Client: The target is the ribosomal silencing factor RsfS from Gammaproteobacteria: MNAQPVLDAEALRDLAVSVLDDAKGEDIQVIDLRDRSSFADFMIVASGNSTRQVKAMADRLVQRAKAAGVQPLGVEGEREAEWVLVDLVDVVVHLMLPQTRAFYNIEKLWSAPPASQSAQI

The starting nanobody is: ELQLVESGGGLVQAGGSLTVSCAASGFTFSTYTLHWSRQAPGKERELVATISYYGETDYADTVKGRFTISRDNAKNTLYLQMNSLKPEDTAMYYCARPKQPFSILLYWGQGTQVTVSG

Predicted structure:
Amino acid sequence: MNAQPVLDAEALRDLAVSVLDDAKGEDIQVIDLRDRSSFADFMIVASGNSTRQVKAMADRLVQRAKAAGVQPLGVEGEREAEWVLVDLVDVVVHLMLPQTRAFYNIEKLWSAPPASQSAQI
Amino acid sequence: ELQLVESGGGLVQAGGSLTVSCAASGFTFSTYTLHWSRQAPGKERELVATISYYGETDYADTVKGRFTISRDNAKNTLYLQMNSLKPEDTAMYYCARPKQPFSILLYWGQGTQVTVSG
């Protein structure tokens, strides 16, 4: 494997969004985890309209990440493809059918304002 | 030796209340999103409630307003307070932890039986 330029977390986020958009992913949401988790910097959630599309989105994301020198830590759920996780270490990507996404509501669980909150007016 | 041990199940009359607990060990409890799921005889497991590592909660529509999930990170214990119980809440109740912090795959406990009569 050739040494490749290391993408920082923001560049990896932008690459992932671009890949998902090109794959016609819907409702792409980016959640900043940097104040919430030491395990990833960003979470991305996107929908595909069928399990075939969800799987194709996941496959393309893996291929493009590898081409950019980022080896995925793991891929989960690709057999059924109702909900696929692509773990790119600094960026974790959840690809879901719309009804699965609504049912599990993972955006709510991770999008809450950070606990540093009391600085408001 | 990851362990998830549920307790507090039992027989309760319809309209009653019950709290089940899950004692956890063998991992850093405070860093995980945790779940309660249930399985009635002959049915598939269903998600009941979720609590994130920083305290956000979500519930299945069938239990919303009646059940409350909570966690005590100092005691490594997950709770489910169940109020206004109905016969259809009868099930084996399992706590669950993701295999990794963001994983969609779960480790399950052994479960605790809740039976609602009436």
């Amino acid at each position: 494997m050739n040494a490749q330029p290391v993408l920082d977390a923001e560049a990896l986020r932008d690459l992932a969004v671009s890949v998902l958009d090109d794959a016609k992913g819907e409702d792409i949401q980016v959640i900043d985890l940097r104040d919430r988790s030491s395990f990833a910097d960003f979470m991305i959630v996107a929908s595909g309209n069928s399990t075939r599309q969800v799987k194709a989105m996941a496959d393309r994301l893996v291929q493009r990440a590898k081409a950019a020198g980022v080896q995925p830590l793991g891929v989960e759920g690709e057999r059924e493809a109702e909900w696929v996780l692509v773990d790119l270490v600094d960026v974790v990507v959840h690809l879901m059918l719309p009804q699965t996404r609504a049912f599990y509501n993972i955006e709510k669980l991770w999008s809450a304002p950070p606990a540093s909150q009391s600085a408001q007016i | 030796e990851l362990q998830l041990v549920e307790s507090g199940g039992g027989l309760v009359q319809a309209g009653g209340s019950l709290t089940v607990s899950c004692a956890a060990s063998g991992f850093t409890f405070s860093t995980y999103t945790l779940h309660w799921s249930r399985q009635a005889p002959g049915k598939e497991r269903e998600l009941v409630a979720t609590i994130s590592y920083y305290g956000e909660t979500d519930y299945a529509d069938t239990v919303k307003g009646r059940f409350t999930i909570s966690r005590d990170n100092a005691k490594n214990t997950l709770y489910l307070q169940m109020n206004s119980l109905k016969p259809e809440d009868t099930a084996m109740y399992y706590c669950a932890r993701p295999k990794q912090p963001f994983s969609i795959l779960l480790y399950w406990g052994q479960g605790t039986q809740v039976t609602v009569s009436g």

Where do they meet?

Consultant: Numbering each chain sequentially, binder F102 in CDR3 sits in a hydrophobic pocket formed by target L33, F39, A40, M43, V92 and W110. The next few binder residues meet target E76, while CDR2 lies against target R36 and the stretch around L109. These structures are computed, and every change in binding reflects how a prediction model scores the interface, with nothing measured.

Client: The first candidate combines T50A, S52P and S103R. Binder T50 rests on target L109, S52 grazes it, and S103 hydrogen-bonds to target E76. How does it fare?

Consultant: It scores far below the start, which remains our baseline. No reliable pose emerges. Lost contacts or a proline-distorted CDR2 could be responsible, but the replacements cannot be separated.

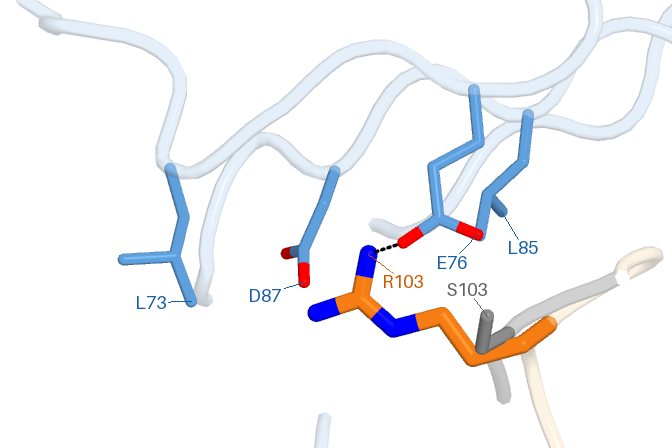
S103R is shown near target E76, L85 and D87, with the old side chain gray, the new one orange and target residues blue. In every panel, a dashed line is a polar contact in that particular model; a bond that most other predictions lack is treated as absent in the text.

Client: What about D58V? The aspartate hydrogen-bonds to target N105 and forms a salt bridge with target K108.

Consultant: The score is essentially level, so the baseline stays. Valine lies against target K108 and L109, and that packing may roughly repay the lost polar contacts.

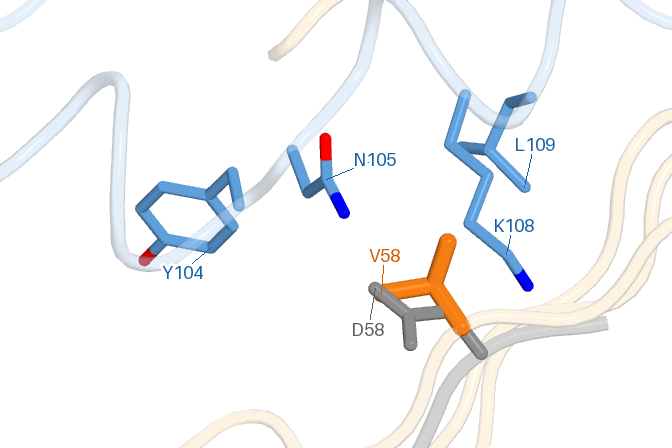
D58V is shown with target N105, K108 and L109.

Client: Next are Y53G, S103D and I104V. The tyrosine bonds to the target backbone at R36 and S37 and touches W110. Binder S103 and the I104 backbone bond to target E76, and the isoleucine also touches target W83.

Consultant: That is a large predicted loss, with no dependable pose. Glycine removes a packing surface and aspartate brings negative charge toward target E76, so either could contribute.

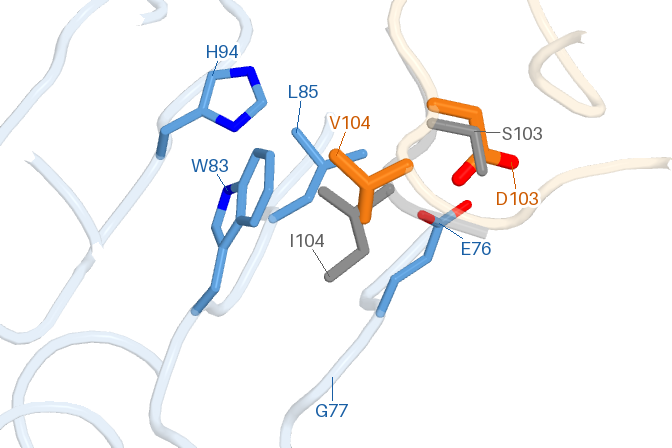
I104V and S103D are laid onto the baseline pose near target E76, W83 and L85.

Client: And T31F alone? That CDR1 threonine touches target F39.

Consultant: The modelled interaction gets much weaker, and the binder's placement is uncertain. Two aromatic rings can pack well, but perhaps this spot has too little room.

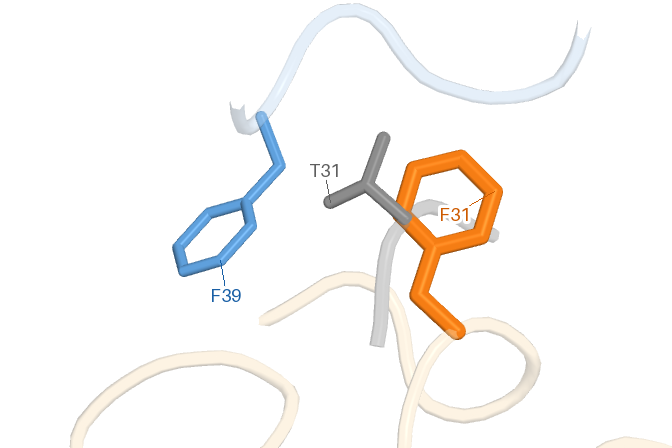
T31F is shown beside target F39.

Client: Suppose we combine T31D, T33N and E56N. Binder T31 touches target F39, T33 just brushes target W110, and E56 lies against target L109 and A112.

Consultant: This candidate is superior by the score and becomes the baseline. Binder D31 keeps its contact, N33 packs against target W110, and N56 hydrogen-bonds to the target backbone at K108 and S111, although binder Y54 gives up some contacts. The short amide at 56 plausibly suits that exposed backbone, but no single replacement can take the credit.

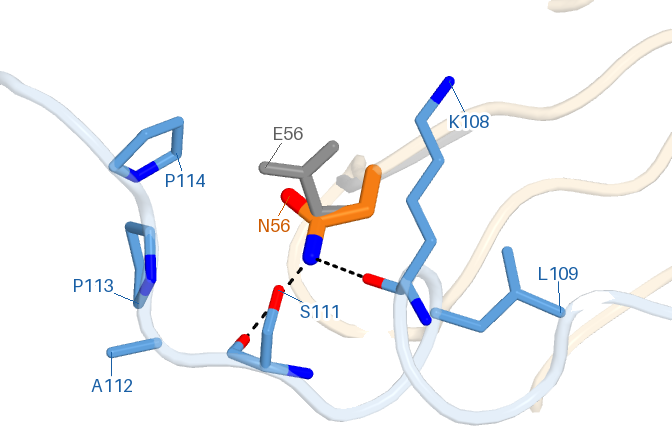
E56N is shown with target K108, L109, S111 and A112.

Client: From that baseline, what does S52E do? The serine now sits against target L109.

Consultant: It scores far below the baseline and yields no trustworthy pose. A longer, charged side chain probably fits poorly against that leucine.

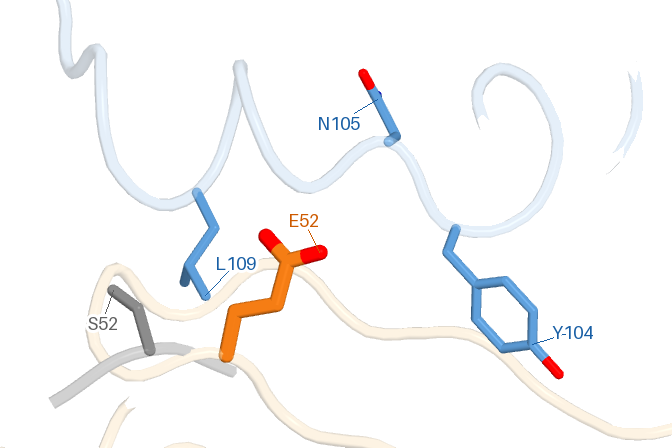
S52E is shown near target Y104, N105 and L109.

Client: Consider S52N, D58Y and I104F. The serine contacts target L109, the aspartate pairs with target K108, and the isoleucine meets target E76 and W83.

Consultant: The predicted loss is large, and the pose is unresolved. All three side chains grow, so crowding is one possible cause.

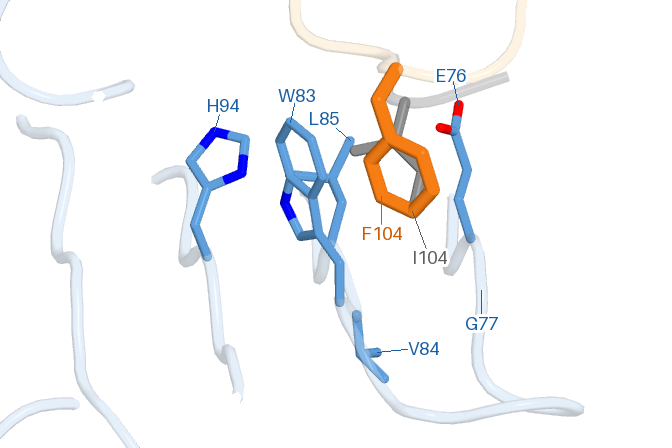
I104F is shown with target E76, W83, L85 and H94.

Client: How about Y53R, N56P and P101D? Binder Y53 contacts target R36 and W110, N56 bonds to the target backbone, and P101 rests on target F39.

Consultant: That set is far inferior by the score, with no clear placement to inspect. Arginine might repel target R36, proline cannot supply the amide's hydrogen bonds, and aspartate puts charge at a nonpolar contact.

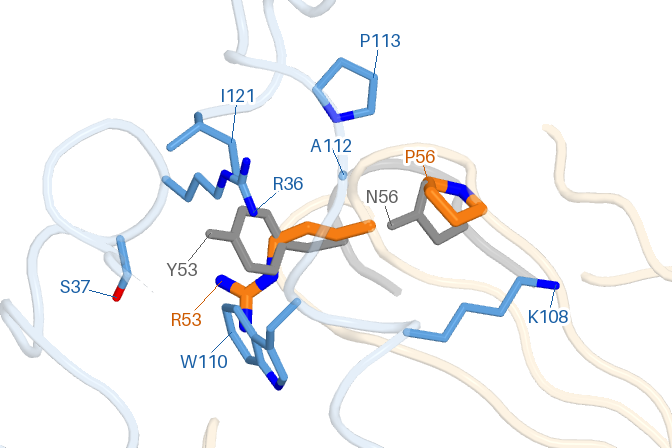
N56P and Y53R are shown with target R36, S37, K108 and W110.

Client: Then take Y53N, F102M and I104L. The tyrosine meets target R36 and W110, the phenylalanine fills the pocket, and the isoleucine meets target E76 and W83.

Consultant: The modelled interaction gets far weaker, and no convincing pose appears. Both CDR3 replacements stay hydrophobic, which hints that shape matters, although Y53N could also be responsible.

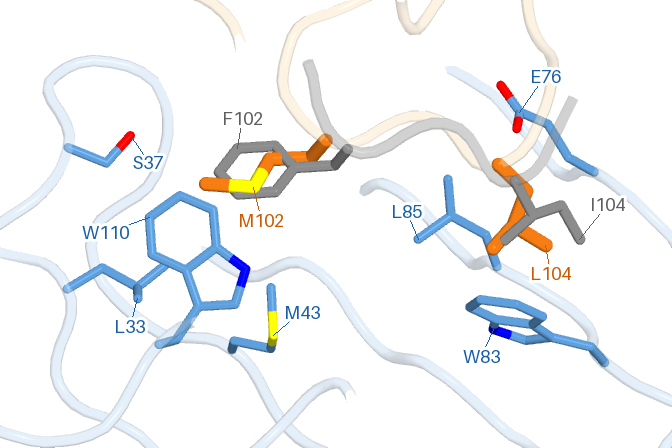
F102M and I104L are shown with target L33, M43, E76, W83 and W110.

Client: What does F102W do by itself? The phenylalanine touches target L33, F39, A40, M43, V92 and W110.

Consultant: It scores below the baseline. Tryptophan keeps target F39 and V92, reaches L85 and hydrogen-bonds to D87, but loses the rest of the pocket. Binder D31 also leaves target F39. The larger ring seems to sit differently, and its new contacts apparently fail to compensate.

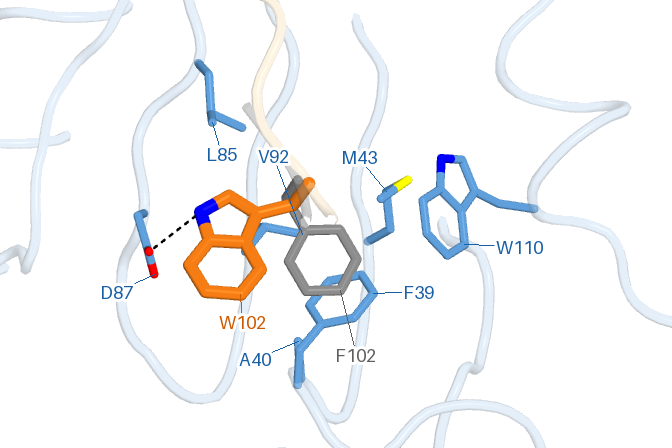
F102W is shown among target F39, M43, L85, D87, V92 and W110.

Client: And N33I, where the binder's asparagine leans on target W110?

Consultant: It brings a predicted loss. Isoleucine touches both target L109 and W110, so the contacts do not explain the drop.

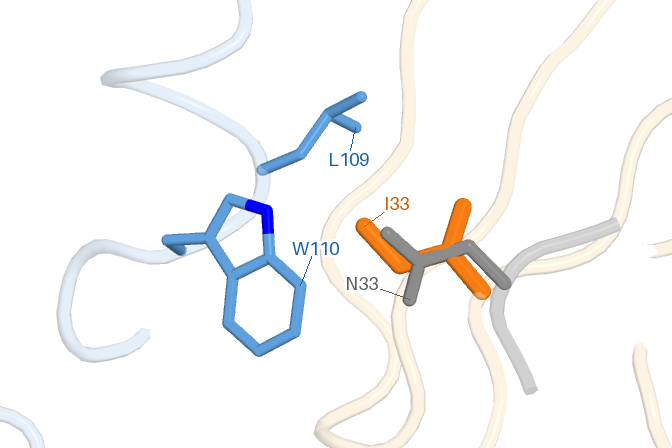
N33I is shown beside target L109 and W110.

Client: Another candidate has Y54K, D58E and I104Y. Binder Y54 lies against target R36 and P113, D58 pairs with target K108, and I104 contacts target E76 and W83.

Consultant: It falls far below the baseline, without a credible pose. Lysine near target R36 may be repelled, and tyrosine may be too bulky for binder position 104.

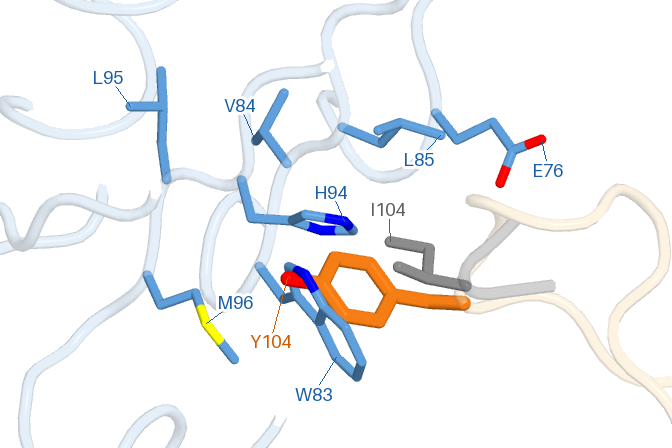
I104Y is laid onto the baseline pose near target E76, W83, L85 and H94.

Client: What if I104Y comes with D58F and S103I? The isoleucine has those same contacts, the aspartate has its salt bridge, and the serine bonds to target E76.

Consultant: Again the predicted loss is large and the placement uncertain. Every candidate with an aromatic residue at binder position 104 fares badly, though each carries other replacements too.

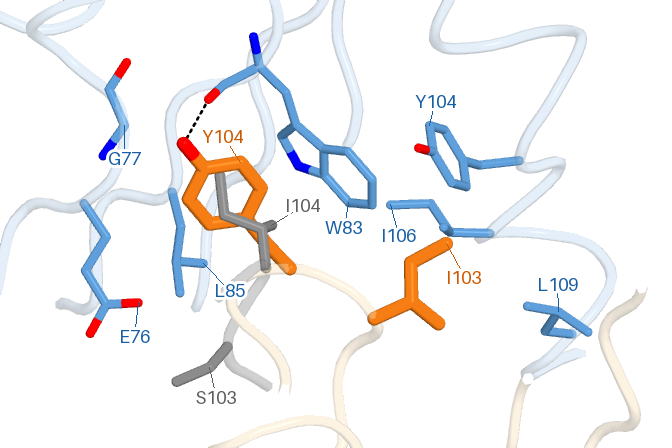
I104Y and S103I are shown with target E76, W83, L85 and L109.

Client: How does D58V fare on the present baseline? Here the aspartate forms the salt bridge with target K108.

Consultant: The modelled interaction gets much stronger, and V58 joins the baseline. Valine packs against target N105, K108 and L109. Binder Y54 regains contact with target W110, and binder N56 adds a hydrogen bond to target S111. Since the same replacement is neutral in the starting design, its value appears to depend on the changes at binder positions 31, 33 and 56. One possibility is that the aspartate, now lacking its bond to target N105, costs less to give up.

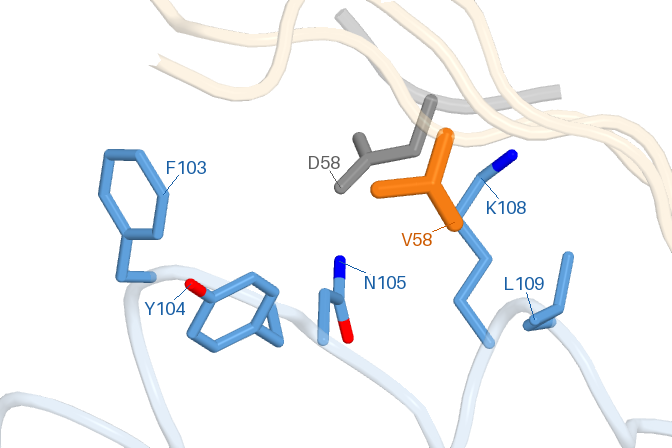
D58V is shown with target Y104, N105, K108 and L109.

Client: What about Y53I? The tyrosine bonds to the target backbone at R36 and S37 and lies against target S37 and W110.

Consultant: That is a predicted gain, and it is carried forward. Isoleucine keeps only the contact with target W110. Binder S52 gains a bond to the backbone of target L109, while binder Y54 trades its bonds to the target backbone at W110 and S111 for one at R36. The smaller hydrophobic residue may let CDR2 settle more favorably.

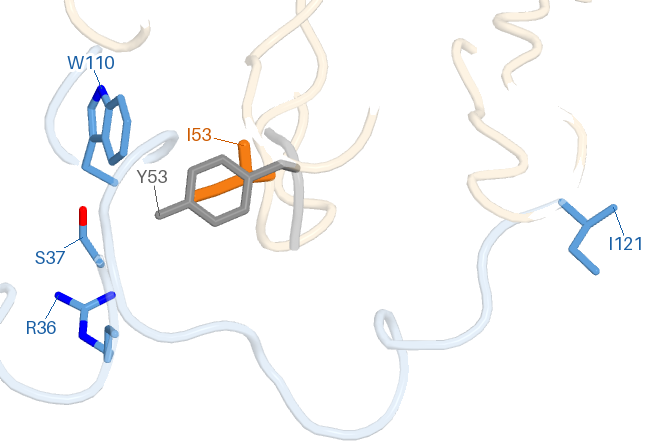
Y53I is shown with target R36, S37 and W110.

Client: And I104D? The isoleucine touches target E76 and W83, and its backbone bonds to that glutamate.

Consultant: It is far inferior by the score. Aspartate retains the backbone bond and the contact with target W83, but puts negative charge beside target E76, and binder L105 loses its own backbone bond there. Charge repulsion is the likely cause.

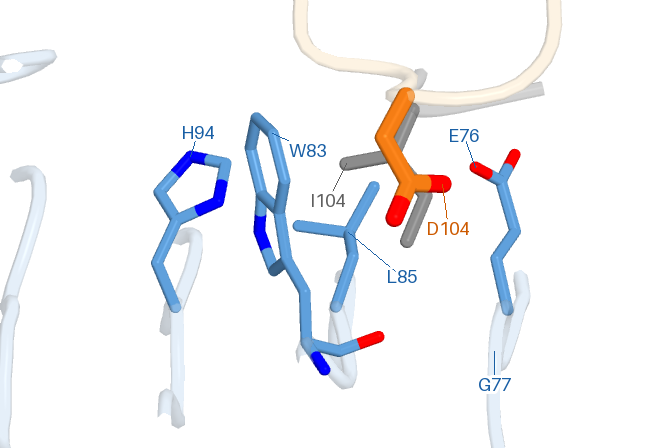
I104D is shown near target E76, W83 and H94.

Client: Take T50V, N56Y and S103P. The threonine touches target L109, the asparagine bonds to target K108, L109 and S111, and the serine bonds to target E76.

Consultant: This scores far below the baseline and gives no reliable pose. Disrupted hydrogen bonding in both CDR2 and CDR3 is plausible, but the individual effects are unknown.

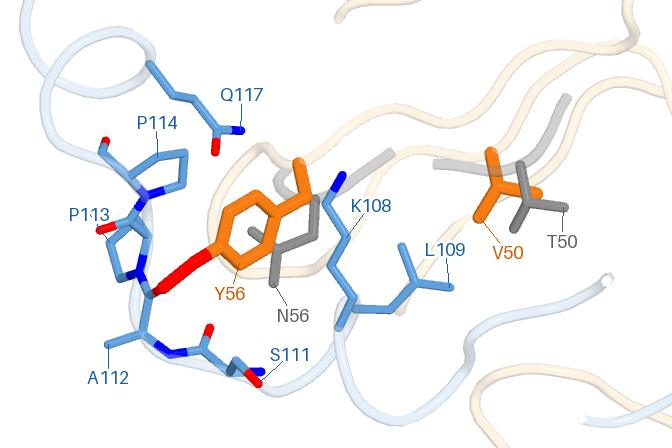
N56Y and T50V are shown with target K108, L109, S111 and A112.

Client: Which design ranks highest overall?

Consultant: The one carrying T31D, T33N, Y53I, E56N and D58V, which scores far above the start and has a confidently predicted interface: ELQLVESGGGLVQAGGSLTVSCAASGFTFSDYNLHWSRQAPGKERELVATISIYGNTVYADTVKGRFTISRDNAKNTLYLQMNSLKPEDTAMYYCARPKQPFSILLYWGQGTQVTVSG

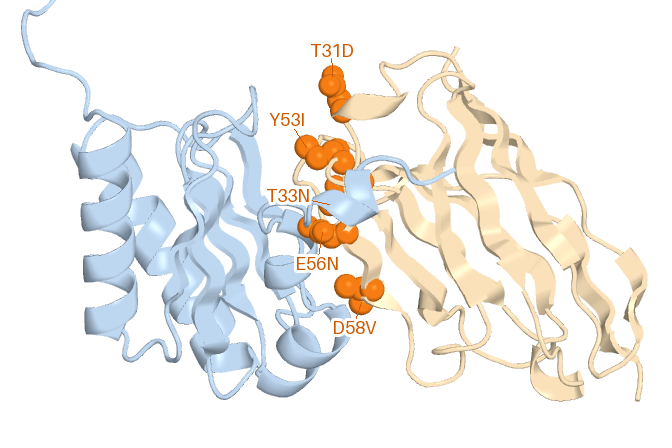
The whole final complex is shown with the target pale blue, the binder pale orange and side chains that differ from the start as orange spheres.

Client: So what does this target want from a binder?

Consultant: In CDR3, the predictions favor phenylalanine at 102 for the hydrophobic pocket, where tryptophan does less well. They keep binder P101 against target F39, S103 and the following backbone bonded to target E76, and I104 against target W83.

In CDR2, they favor small residues at 50 and 52 beside target L109, isoleucine at 53 against target W110, and valine at 58 against target N105 and L109. The valine's predicted benefit appears in the company of binder D31, N33 and N56, with N56 bonding to the target backbone.

They disfavor acidic residues at binder positions 52 and 104, phenylalanine at 31 and isoleucine at 33. Aromatics at 104, replacements of S103 and new prolines in the binding loops also look unfavorable, though that evidence comes only from combined replacements.